The target was cold shock protein.

Target sequence: MATGTVDFFNDTGGYGFIDTEDSDEDVFFHMEDIDGPDLEEGQEVEFEIEQADKGPRAKNLTRL

Starting nanobody, numbered sequentially along the chain: QVQLVETGGGLVQPGGSLRLSCTASGFPISKSTMNWVRQAPGKGLEWLSGITGREGKIYYADSVKGRFTISRDNAKNTLYLQMNSLQPDDTAVYFCAKGPLFLSEYLSLEEQLYYWGQGTQVTVSS

Structure prediction before any mutation:
Amino acid sequence: MATGTVDFFNDTGGYGFIDTEDSDEDVFFHMEDIDGPDLEEGQEVEFEIEQADKGPRAKNLTRL
Amino acid sequence: QVQLVETGGGLVQPGGSLRLSCTASGFPISKSTMNWVRQAPGKGLEWLSGITGREGKIYYADSVKGRFTISRDNAKNTLYLQMNSLQPDDTAVYFCAKGPLFLSEYLSLEEQLYYWGQGTQVTVSS
């Protein structure tokens, strides 16, 4: 389990990035990966990092 | 509020050097992946260099490797690009931008680099 802060969220595009100490780069998420209430920029979140060939991706994002 | 401000552009002769600065507000560059990108007249965006956040890993495009050096001063929250051996085809608007180095297959460069400065003009001409 990783924690971080939603740094950017494009509601129209359905994607965003999380700033976290658990990755050297910002972690991409898609809105389909949000588990529960919607998110906004500045929101603290808990998530799982899925390592993929194209970089890390967040899964199971929940509000803290 | 996130803000990126580039300075240091100008007119320089071929073979000359410039150092660009990008001062950030609203976030610490020491924890962020930061990038330099340029756009030549009538051309698309060209990624030049990046430095990853906490580990500080540095990467360069082949077109500038050996001539350009990225660095940062975390105390001043400022990113730098030292440009040497400049040639006329280096003429462009130079941007600093925040975002990851790996391009998503689902996002353009402009989408993946999600915070941008306004750019600074560099002109290399006799």

All structures and effects on binding described here were predicted by computer, and none was measured.

In round 1, predicted engagement of the target by the Gly56Lys variant was essentially unchanged. Neither residue held a steady target contact from this CDR2 position, which may explain the tolerance. Nearby, binder Arg54 traded its salt bridge with target Asp19 for a hydrogen bond to the target's Ser23 backbone. The starting design was kept.

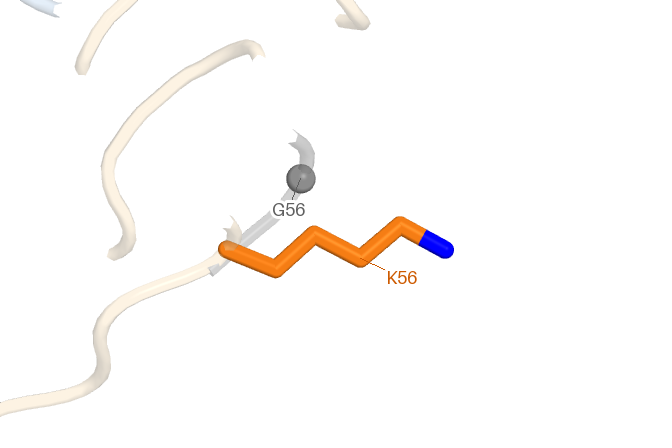
Gly56Lys, with the old residue in gray and the new in orange; target residues, blue in close-ups, are too distant to appear here. Each close-up shows one of several predicted models, with close polar atoms joined by dashes; a bond that most other predictions lack is treated as absent in the text.

Round 2 tested Glu55Arg + Leu107Tyr, and the predicted outcome was a loss of affinity. Binder Glu55 had made a backbone hydrogen bond to target Asp24 despite their like charges, while CDR3's Leu107 had rested against target Tyr15, Phe17 and Phe28. The charge reversal looked attractive, but the variant could not be placed reliably, and neither substitution could be singled out.

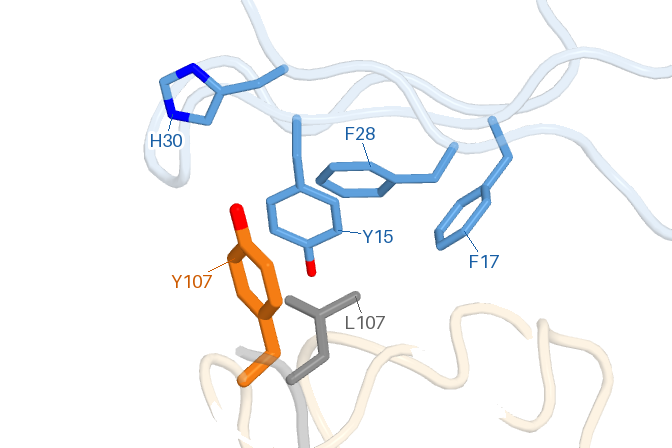
Leu107Tyr beside target Tyr15, Phe17, Phe28 and His30.

Carrying Phe102Asn in round 3, the binder was predicted to bind like the starting design, which was retained. This CDR3 phenylalanine had only grazed target Glu25, Lys54 and Gly55, and asparagine still brushed the latter two. The ring apparently contributed little.

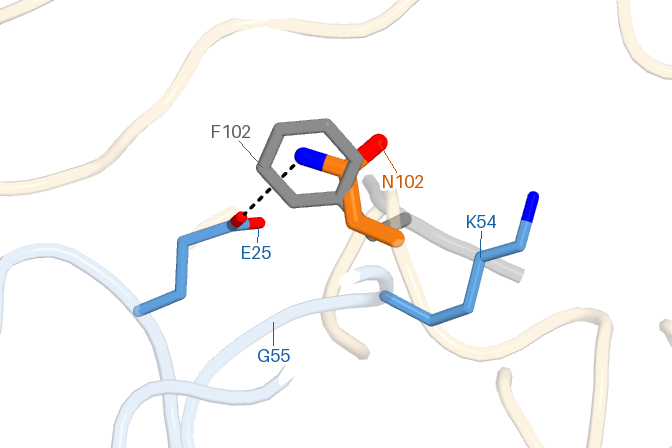
Phe102Asn with target Glu25, Lys54 and Gly55.

In round 4, modelled engagement by the Pro100Tyr variant waned. The CDR3 proline had sat against target Phe17 and Glu25, whereas tyrosine gave no dependable arrangement. A compact ring that restrains the loop may have suited this spot better.

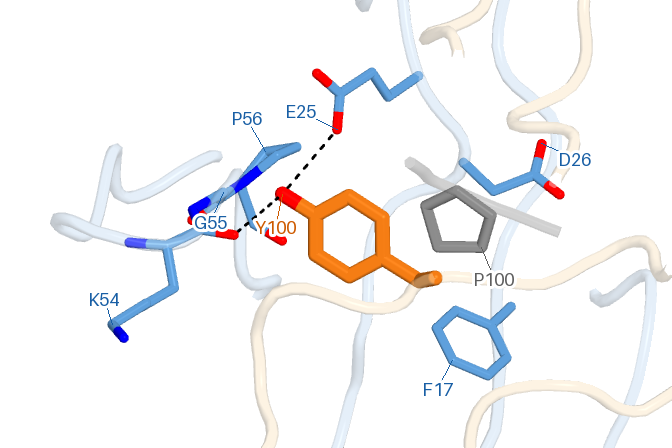
Pro100Tyr among target residues including Phe17, Glu25 and Asp26.

Round 5 tested Tyr106Asn, with a predicted gain of affinity. The CDR3 tyrosine had lacked a steady contact, and asparagine only skimmed target Lys54, so the benefit seemed indirect. Binder Lys31 gained a salt bridge to target Glu21, and the backbones of binder Gly53 and Phe102 gained hydrogen bonds to target Asp24 and Glu25, respectively. Binder Arg54 lost its salt bridge, and binder Leu107 left target Phe17. This became the best design so far.

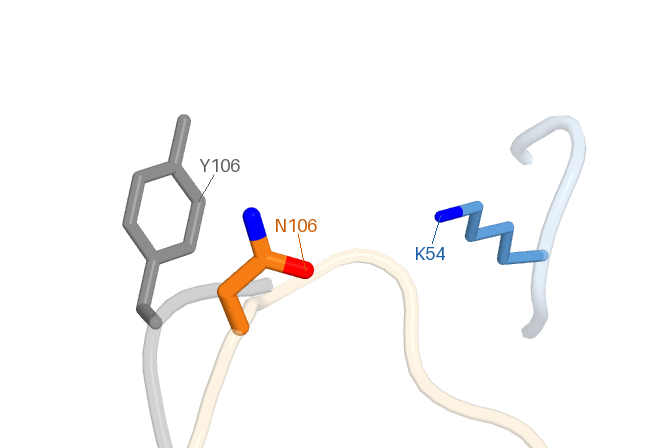
Tyr106Asn near target Lys54.

With Arg54Ser + Phe102Met in round 6, the binder was expected to bind worse than the best design so far. Both positions kept their backbone hydrogen bonds to the target, but serine lacked arginine's packing against target Glu21. That loss may have outweighed a new salt bridge from binder Lys98 to target Asp19, although neither substitution was tested alone.

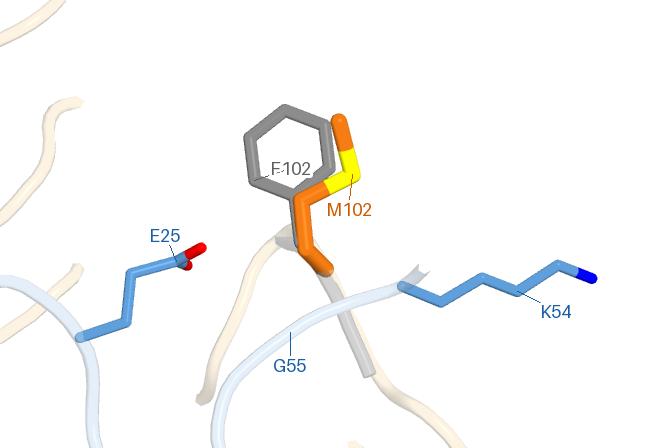
Phe102Met with target Glu25, Lys54 and Gly55.

In round 7, predicted engagement by the Gly53Tyr + Tyr114Arg variant fell sharply. CDR2's Gly53 had shared a backbone hydrogen bond with target Asp24. CDR3's Tyr114 had hydrogen-bonded to target Asp7 and Asp26 and lain against target Phe8 and Phe17. No trustworthy complex emerged, leaving crowding in CDR2 and lost aromatic packing as possible causes.

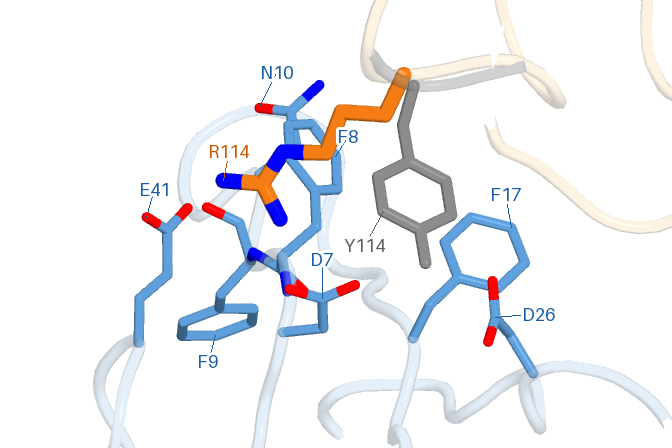
Tyr114Arg laid onto the earlier pose, near target Asp7, Phe8, Phe17 and Asp26.

For round 8, Arg54Thr + Gly56Lys, the predicted outcome was a large loss of affinity. Binder Arg54 had contacted target Glu21 and Asp24, with binder Gly56 at the fringe of the latter. The variant's placement was uncertain. Gly56Lys had been neutral in the starting design, so suspicion fell on removing arginine from beside this acidic loop.

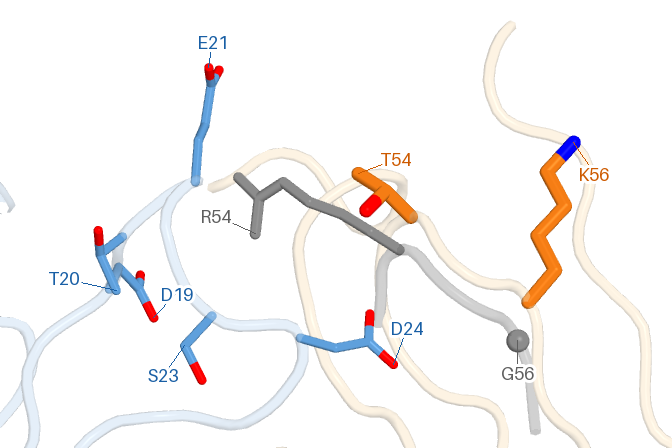
Arg54Thr + Gly56Lys by target Asp19, Glu21 and Asp24.

Carrying Gly56Glu + Leu101Asn in round 9, the binder was predicted to bind far worse than the best design so far. The backbone of CDR3's Leu101 had hydrogen-bonded to target Glu25, but the new contacts could not be established. Glutamate may have been repelled by target Asp24, or leucine may have been needed to shape the loop.

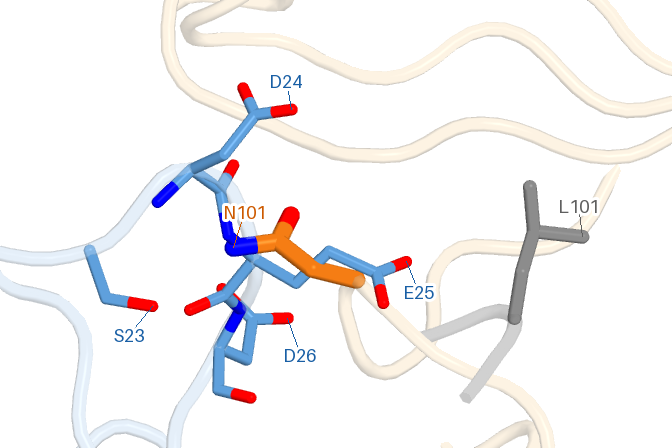
Leu101Asn laid onto the earlier pose, with target Ser23 through Asp26.

In round 10, computed engagement by the Leu101Pro variant dropped steeply, and no reliable complex was found. Proline has no amide hydrogen and restricts backbone geometry, so it plausibly disrupted the bond that leucine's backbone had made to target Glu25.

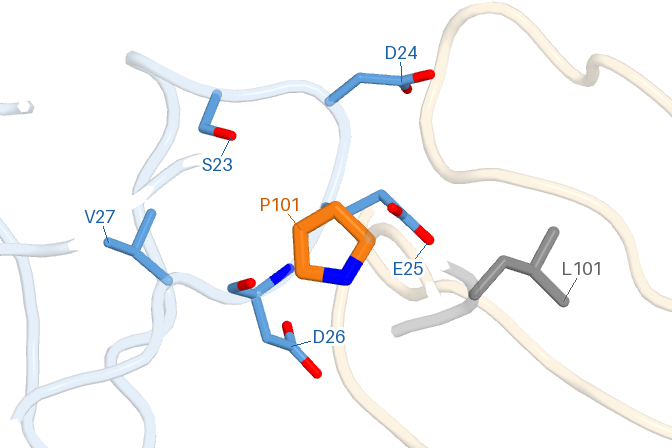
Leu101Pro superimposed on the earlier pose, with target Ser23 through Val27.

Round 11 tested Tyr114Phe, and the predicted outcome was a gain of affinity. Removing the hydroxyl ended the hydrogen bonds to target Asp7 and Asp26, while the ring stayed against target Asp7, Phe8 and Phe17. Those bonds may not have repaid the cost of stripping water from the polar groups. Binder Arg54 regained its salt bridge to target Asp19, while binder Lys31 and Gly53 lost their round 5 bonds. The substitution was carried forward with Tyr106Asn.

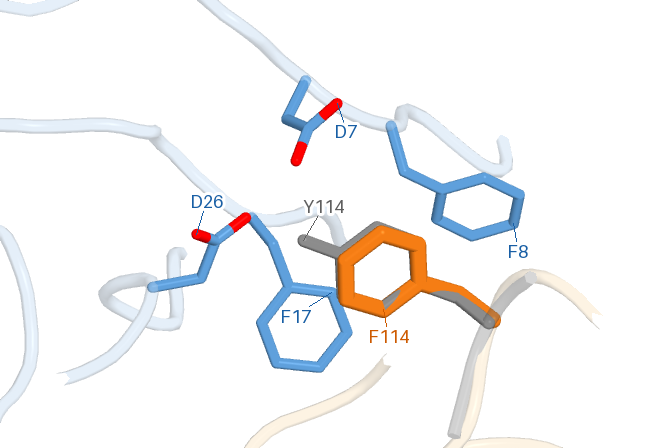
Tyr114Phe with target Asp7, Phe8, Phe17 and Asp26.

With Gly53Lys + Pro100Arg in round 12, the binder was modelled as binding far worse than the best design so far. Lysine formed salt bridges with target Asp19 and Asp26, and arginine kept proline's packing partners while adding hydrogen bonds to the target backbone. However, binder Thr33, Thr52 and Phe102 each lost an interaction with target Glu25. Complementary charge apparently could not compensate for disturbing that network.

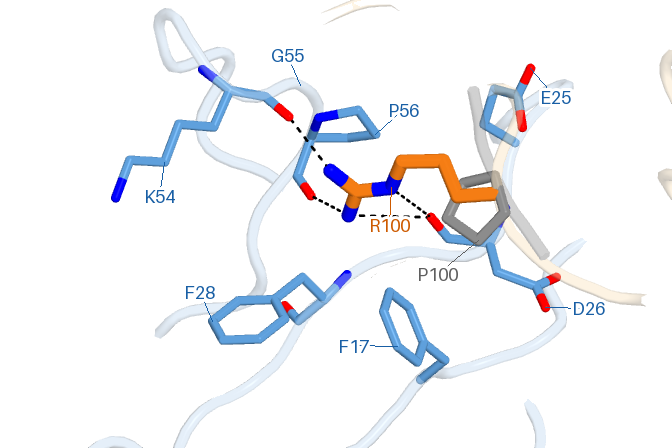
Pro100Arg amid target Phe17, Glu25, Asp26, Lys54 and Pro56.

In round 13, predicted engagement by the Thr33Arg variant waned greatly. The CDR1 threonine had both hydrogen-bonded to and nestled against target Glu25. Arginine yielded no credible binding geometry and, despite its favorable charge, was probably too long for the space.

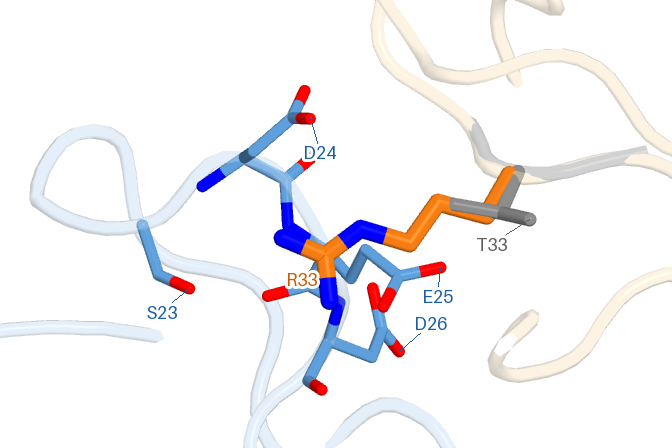
Thr33Arg laid onto the earlier pose, with target Ser23 through Asp26.

For round 14, Ser104Gly + Phe114Tyr, the prediction was a loss of affinity. CDR3's Ser104 had made only glancing contacts, whereas glycine formed a backbone hydrogen bond with target Pro56. Tyrosine restored the bonds to target Asp7 and Asp26. Given round 11, the returning hydroxyl was the likelier liability.

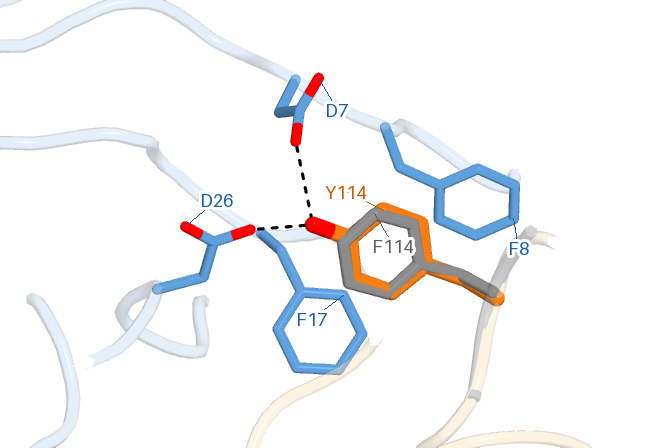
Phe114Tyr with target Asp7, Phe8, Phe17 and Asp26.

Carrying Pro100Asn + Phe102Met in round 15, the binder was expected to bind much worse than the best design so far. Asparagine scarcely reached target Phe17 and Glu25, where proline had packed, and binder position 102 lost its backbone bond to that glutamate. Binder Leu103 and Tyr115 also lost hydrogen bonds, suggesting a wider loosening of CDR3.

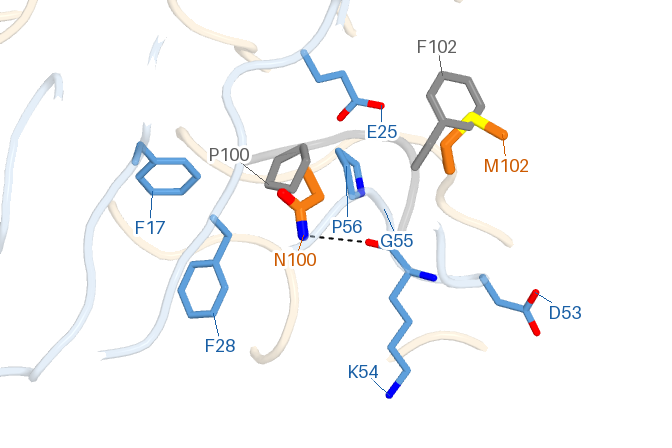
Pro100Asn + Phe102Met, with the old binder laid onto the new pose, near target Phe17, Glu25 and Lys54.

In round 16, modelled engagement by the Thr33His + Glu55Met variant weakened severely. The original residues had hydrogen-bonded to target Glu25 and Asp24, respectively, and their replacements could not be located with confidence. Histidine may have been too bulky, but its effect was not isolated. As in round 2, removing the like charge beside target Asp24 did not rescue the pair.

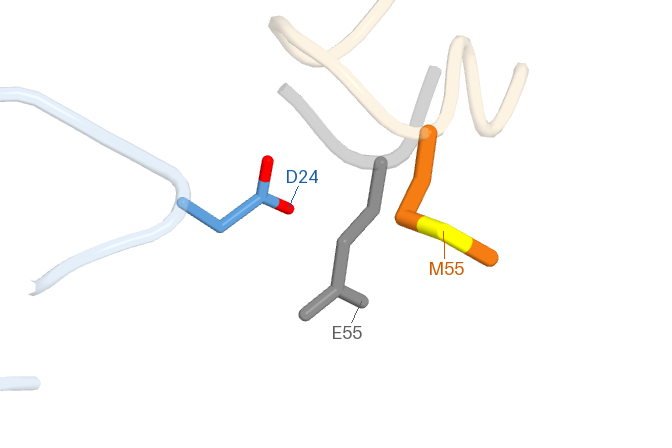
Glu55Met superimposed on the earlier pose, beside target Asp24.

Round 17 tested Leu103Ile + Ser104Gly, with a predicted gain of affinity. Binder position 103 shifted its packing from target Phe17 to Phe28 and kept its backbone bond with target Lys54. Glycine replaced serine's light contacts with backbone hydrogen bonds to target Gly55, Pro56 and Arg57. Its flexibility may have let the chains approach more closely, though the gain belonged to the pair. Both substitutions were kept.

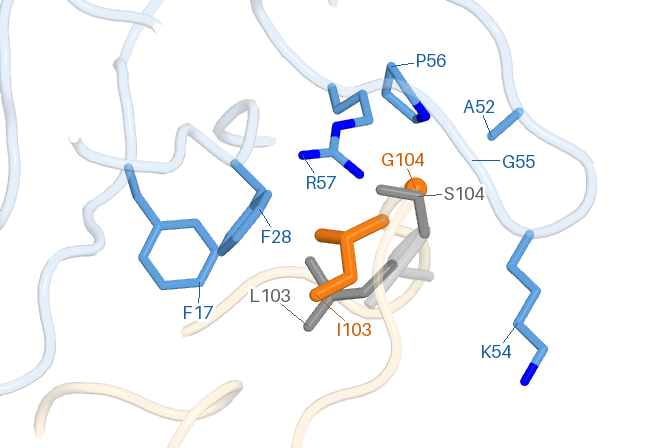
Leu103Ile + Ser104Gly with target Phe17, Phe28 and Lys54 through Arg57.

The best design overall carried Leu103Ile + Ser104Gly + Tyr106Asn + Tyr114Phe. Its interface was confidently modelled, and it was predicted to bind far better than the starting nanobody.

Final sequence: QVQLVETGGGLVQPGGSLRLSCTASGFPISKSTMNWVRQAPGKGLEWLSGITGREGKIYYADSVKGRFTISRDNAKNTLYLQMNSLQPDDTAVYFCAKGPLFIGENLSLEEQLFYWGQGTQVTVSS

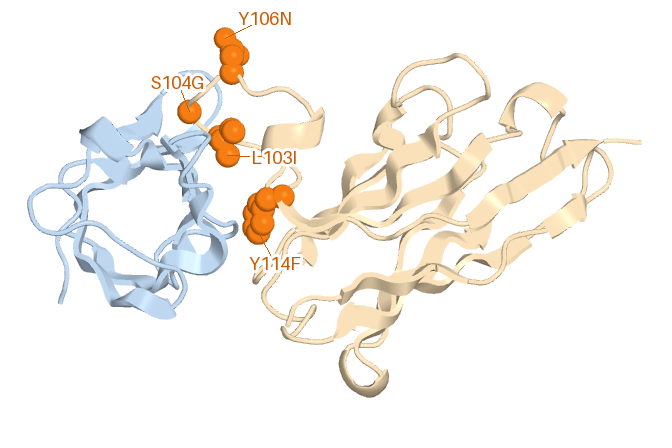
The final complex, with the target pale blue, the binder pale orange and the substituted side chains as orange spheres.

The predictions favored a close fit around the target's acidic loop. Short polar side chains at binder Thr33 and Thr52 held target Glu25 and Asp24, helped by the binder backbone at positions 54, 55, 101 and 102. The long, positive side chain of binder Arg54 reached target Asp19 and Glu21, and binder Lys98 paired with target Asp7.

Over the target's aromatic surface of Phe8, Phe17 and Phe28, they favored nonpolar packing from binder Pro100, Ile103, Leu107, Phe114 and Tyr115, with phenylalanine preferred over tyrosine at 114. Along target Lys54 to Arg57, the preferred binder combined glycine at 104 with isoleucine at 103, a glutamate at 105 pairing with target Arg57, and a small polar asparagine at 106 bonding to target Lys54.

They disfavored bulky residues at binder position 33, proline at 101 and every tested variant that replaced Pro100. Enlarging binder Gly53 or shortening Arg54 also looked risky, although that evidence came only from paired substitutions. Extra positive charge never improved predicted binding at this acidic site, where preserving shape and backbone hydrogen bonds appeared to matter more.